Student: The target is Matrixin, from Limosilactobacillus.

Target sequence: MWFYQTNPLVEQYTNVMIHEAQIRTQLLVDRISGRPTKKANLRADSSTNVKSAKKSEGRWTNKSASIYLDLSNPVLKNATNTAIQQWNQTGVFTFKITTNRDKADIIVKAISENNDGAAGLTQMEVNTLTGYFEHATVELNANYLLNPAYGYSQQRIVNTAEHELGHAIGLQHNNGQSVMQPAGSFYSIQPVDVQNVRTIYQHAPTSQISSQSNSQE

Starting binder: PPPPPSGRDLLKVQVSRTMPRKLTPEEEALLAEAQQAARNGGPLPPPRLPPLEALLEKLEEEIKENKEDWEEQERRFQRRVLERLRREREAA

Computed backbone of the complex, before any changes:
Amino acid sequence: MWFYQTNPLVEQYTNVMIHEAQIRTQLLVDRISGRPTKKANLRADSSTNVKSAKKSEGRWTNKSASIYLDLSNPVLKNATNTAIQQWNQTGVFTFKITTNRDKADIIVKAISENNDGAAGLTQMEVNTLTGYFEHATVELNANYLLNPAYGYSQQRIVNTAEHELGHAIGLQHNNGQSVMQPAGSFYSIQPVDVQNVRTIYQHAPTSQISSQSNSQE
Amino acid sequence: PPPPPSGRDLLKVQVSRTMPRKLTPEEEALLAEAQQAARNGGPLPPPRLPPLEALLEKLEEEIKENKEDWEEQERRFQRRVLERLRREREAA
């Protein structure tokens, strides 16, 4: 409904709801990470209280990668196209859509898995000697993203695709105000996410042979 | 000396996820009220948010009581996904 997109009162109400969901998601994320819950700053502006992100465990050789969309569902396809556009507009990384699946660096596809615990999932193949990515698969789970019981708006589906593409760029989870929060998909790309990508791509990656495995958060 | 590792032996598979979050009944009710008011052209109701301190205290209690369960759930998730991906690779 276009009325909902342009009505300032609906926008204000949605912002309050998003703020509440972000607080509750932050608390859930802290529980999942196993860290003790810290007292929240009640005056915190989401733009000023950025939590530290984990370091990347790899990157592409260039600030770009080719991406093939193996998506037939129009909601998921539109959300993924929007997410690609939003990342490309940051200027720190470029996804290049291709029709050649066999040569694509990244494949995005839909799945329908029950009880998988993943609304989106990214599988990265990383060369441990060099730290460079060689291939990625992003899965968008229709069983959550298109399920009315989970209340995904179009924007939250876009946020989910942005999050998985963030993993495909090299970003790790970020428990603060970030598109890379591990749960809920209530944030779009944030300034910290852009800065983290810029930092990753300033230098060649580190060999992973001597590093300990980083657990998923 | 053993043979050098192949190129495939140097590849690591990383699996990362976004967990789904179901709306709470309070969030569902608030969204439904806003959608109803927008459809009818009326004023949106003021937000009714619980006190943040009480929410944090309740959640801290829940975390203390359930920490092992969350860690085990993550381990089970990783195991299930990696096994699925292994089966898909072998079937290809």

All structures and binding outcomes here are computer predictions, not measurements.

For the first design, is the target predicted to be bound less tightly after V15E, L56V and V81S?

Tutor: Yes, less tightly, so the parent sequence stays. The binder's Val15 and Val81 pack against target Leu121, and its Leu56 against target Leu27. The mutant has no reliable pose, but polar replacements plausibly suit the greasy Leu121 poorly.

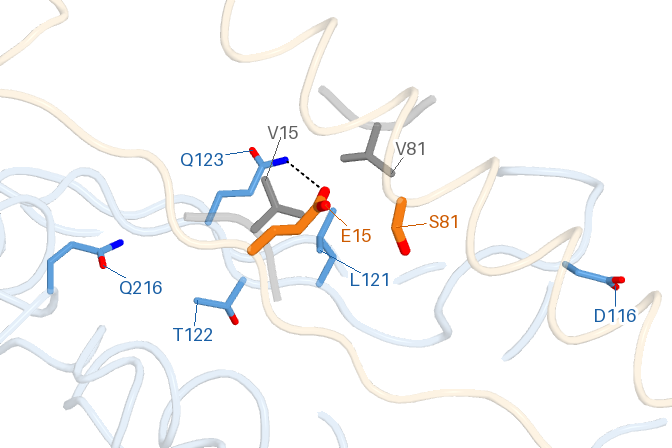
V15E and V81S near target Leu121, with old side chains gray, new ones orange and target residues blue. These views use one predicted model apiece and draw its polar contacts as dashes; the description keeps to bonds found in a majority of the models.

Student: Should V13I, A34L and L85E let the binder engage the target more strongly?

Tutor: No, less strongly, by prediction. In the parent, Val13 and Leu85 rest on target Gln123, and Ala34 on target Tyr13. Glu85 might be repelled by target Glu125 or Glu139, but no dependable complex emerges to show it.

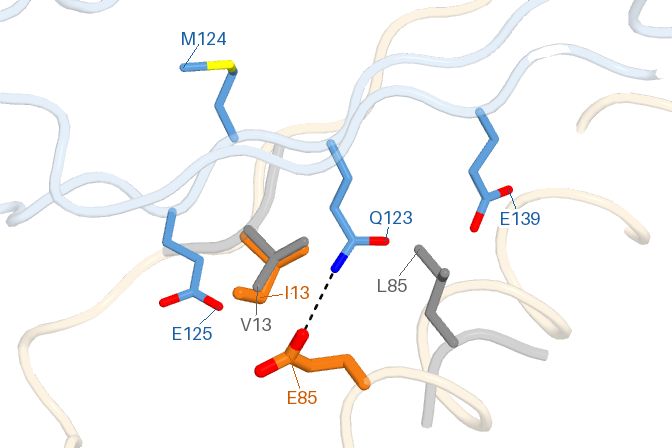
V13I and L85E with target Gln123, Glu125 and Glu139.

Student: Hypothetically, would L10D and E28Q make this binder worse at binding the target or better?

Tutor: Better, in the model, and this becomes the parent sequence. Like the leucine, Asp10 hydrogen-bonds to target Thr128 and lies against Leu129, while position 28 still only grazes target Ala149. Binder Arg80 gains a hydrogen bond to target Asp116's backbone, but the mutated residues' own contacts don't explain the gain.

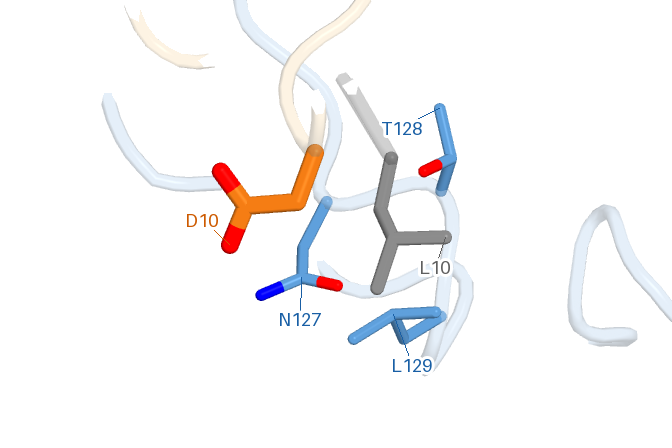
L10D beside target Asn127, Thr128 and Leu129.

Student: Is the target expected to be bound less tightly after P46Q, P47R, E60W and I63V?

Tutor: No, more tightly, and all four are carried forward. The pose moves: Gln46 hydrogen-bonds to target Arg31, and Arg47 loses the proline's packing. Positions 60 and 63 leave Arg31, giving up a salt bridge. Trp60 now covers target Val10, Tyr13, Thr14 and Met17, and Val63 meets Leu9, Val10 and Tyr13. Burying this largely hydrophobic patch may help, though no mutation is isolated.

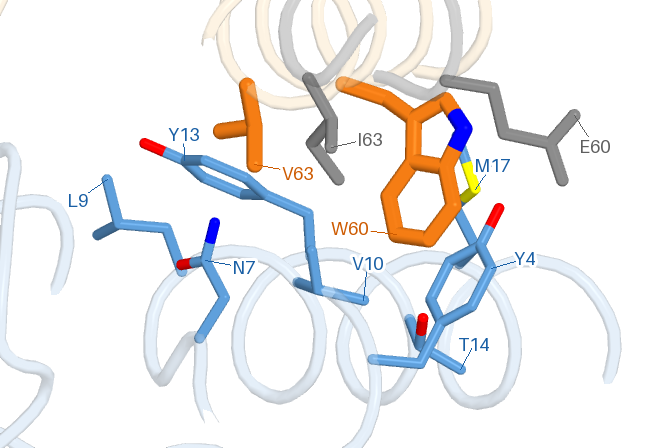
E60W and I63V near target Val10, Tyr13 and Met17, with the old binder laid onto the new pose.

Student: Are K22R, L23A, R39K and P50Y predicted to let the binder engage the target more strongly?

Tutor: No, less strongly, so the parent stands. Arg22 adds a hydrogen bond to target Ala149's backbone, while positions 39 and 50 make little or no contact. Ala23 keeps the backbone bond to target Tyr150 and packing on Phe186, but loses Arg156. That lost reach may outweigh the new bond.

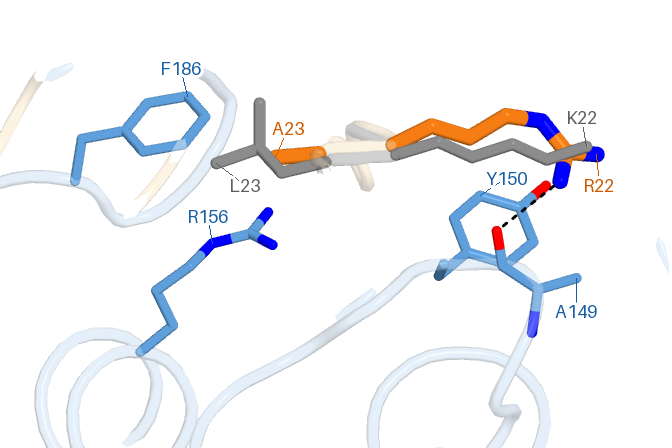
L23A and K22R among target Ala149, Tyr150, Arg156 and Phe186.

Student: Hypothetically, would L11Q, M19R and Q35H make binding worse or better?

Tutor: Worse, the model suggests. The pose changes, and Gln11 trades leucine's packing on target Asn127 and Glu134 for a hydrogen bond to Glu134 and contact with Glu125. Arg19 keeps its backbone bonds but loses packing on target Leu9 and Pro182. His35 leaves target Phe186 and Tyr187 for Ile32 and Gln155. Any of these could be costly.

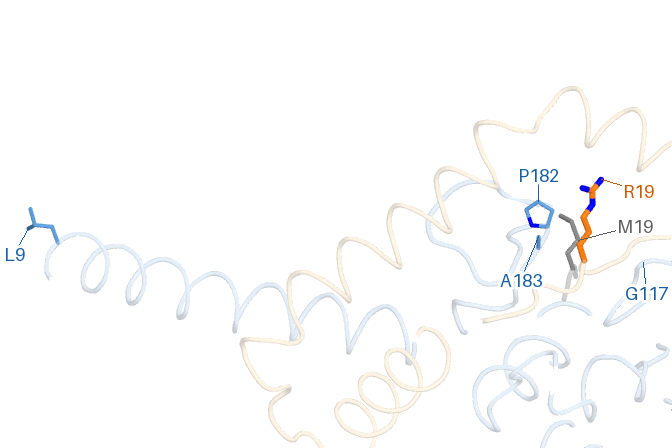
M19R with target Leu9, Pro182 and Ala183.

Student: Do the predictions have the target bound less tightly after R8P and L59F?

Tutor: Yes, far less tightly. Proline cannot replace Arg8's salt bridge to target Glu134. Leu59 packs on target Tyr13, whereas Phe59 only brushes Arg24 in a rearranged complex. Binder Arg17 also loses its backbone bond to target His163, so the damage may spread beyond the mutations.

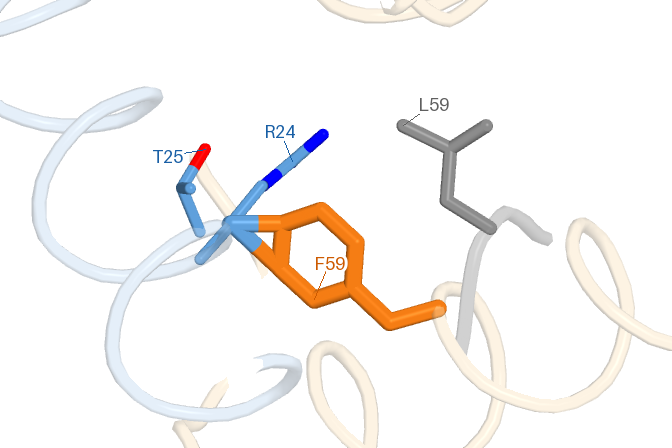
L59F near target Arg24 and Thr25, with the old binder laid onto the new pose.

Student: Should D10K, Q35V and L52Y let the binder engage the target more strongly?

Tutor: No, the predicted binding is much weaker, with no trustworthy pose. In the parent, Asp10 bonds to target Thr128, Gln35 to the backbone of Phe186, and Leu52 packs on Glu20. Valine cannot form Gln35's side-chain bond, but the charge reversal or the bulkier tyrosine could also be responsible.

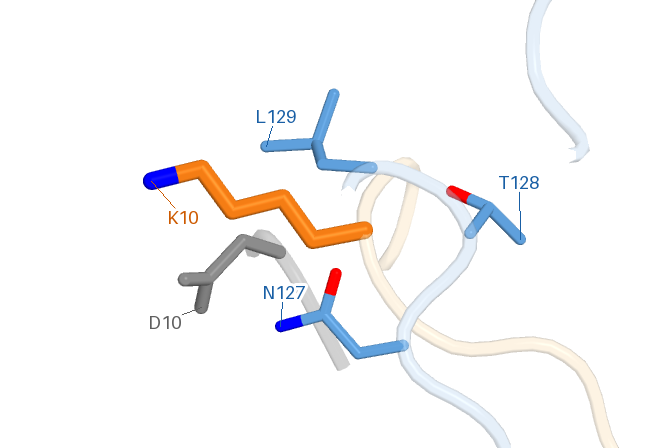
D10K beside target Asn127, Thr128 and Leu129.

Student: Hypothetically, would K12W, P20H and W70T make this binder worse or better?

Tutor: Much worse, as modelled, and no convincing complex forms. The parent's Lys12 pairs with target Val126, and its Trp70 covers Asn7, Pro8 and Leu9. Its Pro20 nestles among target Gly117, Ala118, Tyr144 and Tyr150. A compact, rigid ring probably fits there better than histidine, though losing the tryptophan's surface may matter too.

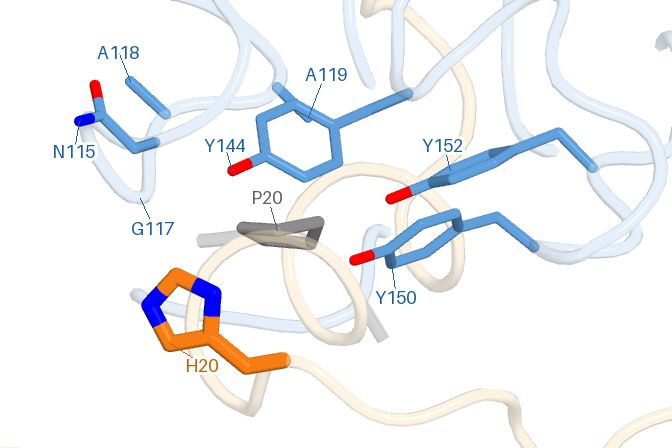
P20H near target Tyr144 and Tyr150, with the variant laid onto the parent's pose.

Student: Is the target expected to be bound less tightly after V15F, R17L, V63A and D69E?

Tutor: Yes, far less tightly, and the placement is uncertain. Phenylalanine might crowd the spot where Val15 meets target Leu121. Leucine cannot copy Arg17's side-chain hydrogen bond to target Gly117, and alanine offers less packing than Val63. Asp69 has no steady contact to lose.

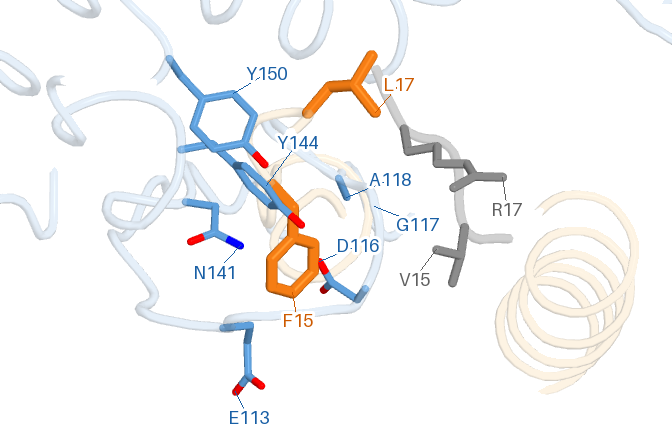
R17L and V15F near target Asp116, Gly117 and Ala118, with the variant laid onto the parent's pose.

Student: Are T18V, M19R and R21M predicted to let the binder engage the target more strongly?

Tutor: Yes, more strongly, making this the parent sequence. Val18 keeps threonine's backbone bonds and its packing on target Ala119, Gly120 and His163, and adds Ala183. Swapping a hydroxyl for a methyl plausibly suits this snug site. Arg19 again loses packing on target Leu9 and Pro182, while Met21 drops a hydrogen bond to Tyr13 but stays against Phe186. The pose also shifts, bringing binder Val63 onto target Gln181 and Phe186, so the credit belongs to the set.

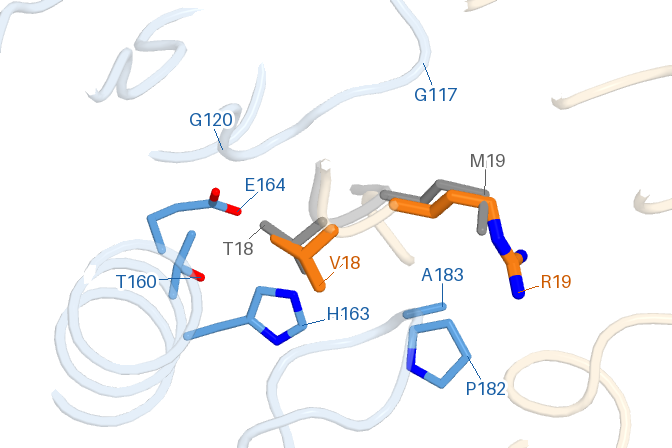
T18V and M19R among target Gly120, His163, Glu164, Pro182 and Ala183.

Student: Hypothetically, would V13I, S16A and K22P make binding worse or better?

Tutor: Worse, by prediction, so the parent stays. Ile13 packs more fully on target Gln123 and Glu125, and Ala16 keeps serine's contacts with Thr122 and His167. However, Pro22 loses target Ala149, and a change of pose takes binder Val63 off Gln181 and Phe186. Those losses may outweigh the extra packing.

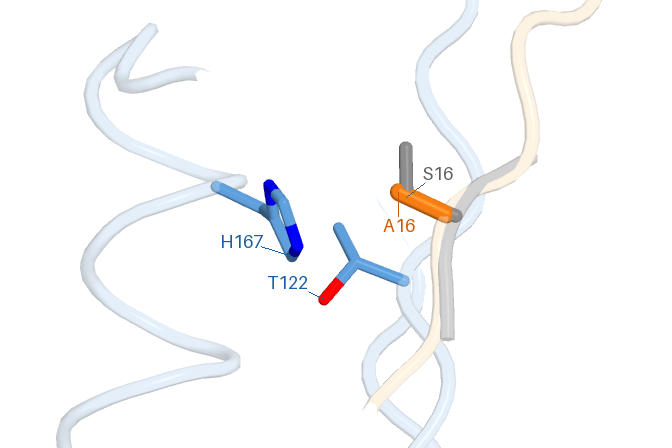
S16A with target Thr122 and His167.

Student: Is the target predicted to be bound less tightly after R39D and L85Y?

Tutor: Yes, less tightly. Asp39 just skims target Gln177. Tyr85 gives up leucine's packing on target Gln123 to lie against Glu125 and hydrogen-bond to it. As the binder resettles, its Gln14 loses a bond to target Gln208 and its Leu59 leaves Phe186, perhaps costing more than the tyrosine gains.

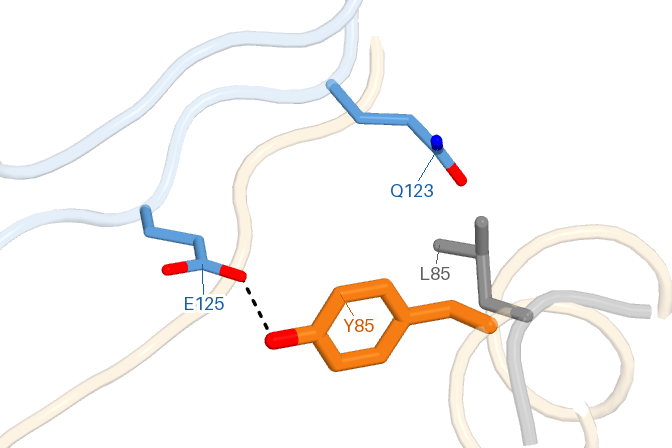
L85Y with target Gln123 and Glu125.

Student: Should L11Q, Q35H and E53R let the binder engage the target more strongly?

Tutor: No, far less strongly, according to the model. Gln11 again exchanges leucine's packing for a hydrogen bond to target Glu134 and contact with Glu125. His35 scarcely reaches target Gln155, and Arg53 holds no steady contact. The pose moves, and binder Val63 and Glu65 lose their packing around target Pro182. L11Q and Q35H have now appeared together in two weaker designs, which casts suspicion on the pair without separating them.

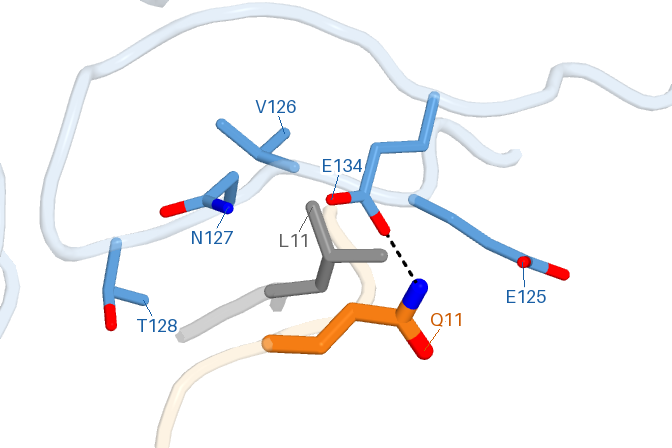
L11Q among target Glu125, Asn127 and Glu134.

Student: Hypothetically, would Q14G, S16A and Q46P make this binder worse or better?

Tutor: Far worse, as computed, with no credible pose. Glycine removes Gln14's hydrogen bonds to target Glu57 and Gln208 and its packing on Val126, and may loosen the strand. Ala16 kept its contacts earlier, and Gln46 has no steady partner in this parent, so Q14G is the likeliest cause, though unproven.

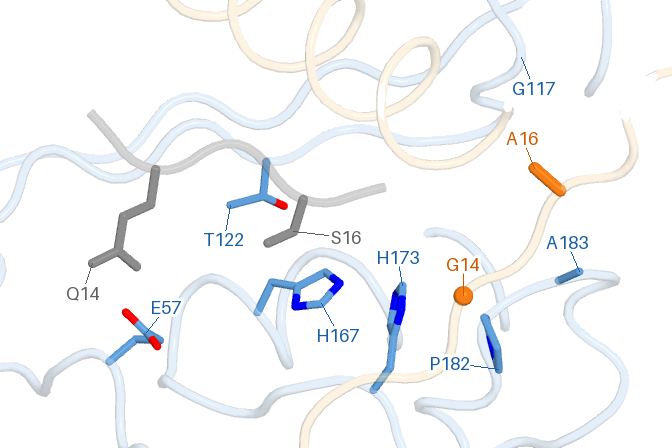
Q14G and S16A near target Glu57, Thr122 and His167, with the variant laid onto the parent's pose.

Student: Which design is best overall?

Tutor: The one combining L10D, E28Q, P46Q, P47R, E60W, I63V, T18V, M19R and R21M. It is predicted to bind far better than the start, with a confidently modelled interface.

Its sequence: PPPPPSGRDDLKVQVSRVRPMKLTPEEQALLAEAQQAARNGGPLPQRRLPPLEALLEKLWEEVKENKEDWEEQERRFQRRVLERLRREREAA

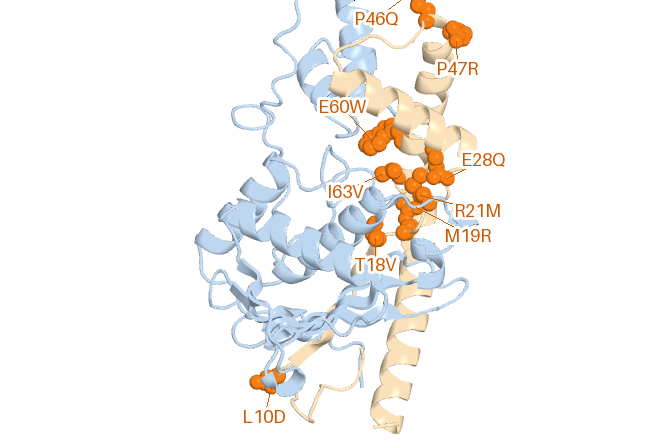
The whole final complex, target pale blue and binder pale orange, with side chains that differ from the start as orange spheres.

Student: What does this target want from a binder?

Tutor: The predictions favor an extended segment, binder positions 10 to 18, whose backbone pairs with the target from Thr128 to Ala119. A loop then bonds to target Pro182, Gly184 and Tyr150.

Along this stretch they favor compact, nonpolar residues: Val15 on target Leu121, Val18 by His163, and Pro20 against Tyr144 and Tyr150. Longer hydrophobic side chains suit position 11, on target Asn127 and Glu134, and positions 21 and 23, on Phe186. Polar residues fit where they have partners: Arg8 with target Glu134, Gln14 with Glu57 and Gln208, Arg17 with Gly117, and Arg84 with Glu139.

The binder's helices add hydrophobic cover, with Leu59 and Val63 on target Phe186, Phe77 and Val81 on Leu121, and Leu85 on Gln123. The contacts of positions 60 and 63 vary with the pose, so their exact partners are less certain.

Since the mutations came in groups, the warnings are inferences. The predictions discourage glycine in the strand, charge or bulk at position 15, replacing Pro20, shortening Leu23, removing the salt bridge at position 8, and trading established packing for a new hydrogen bond.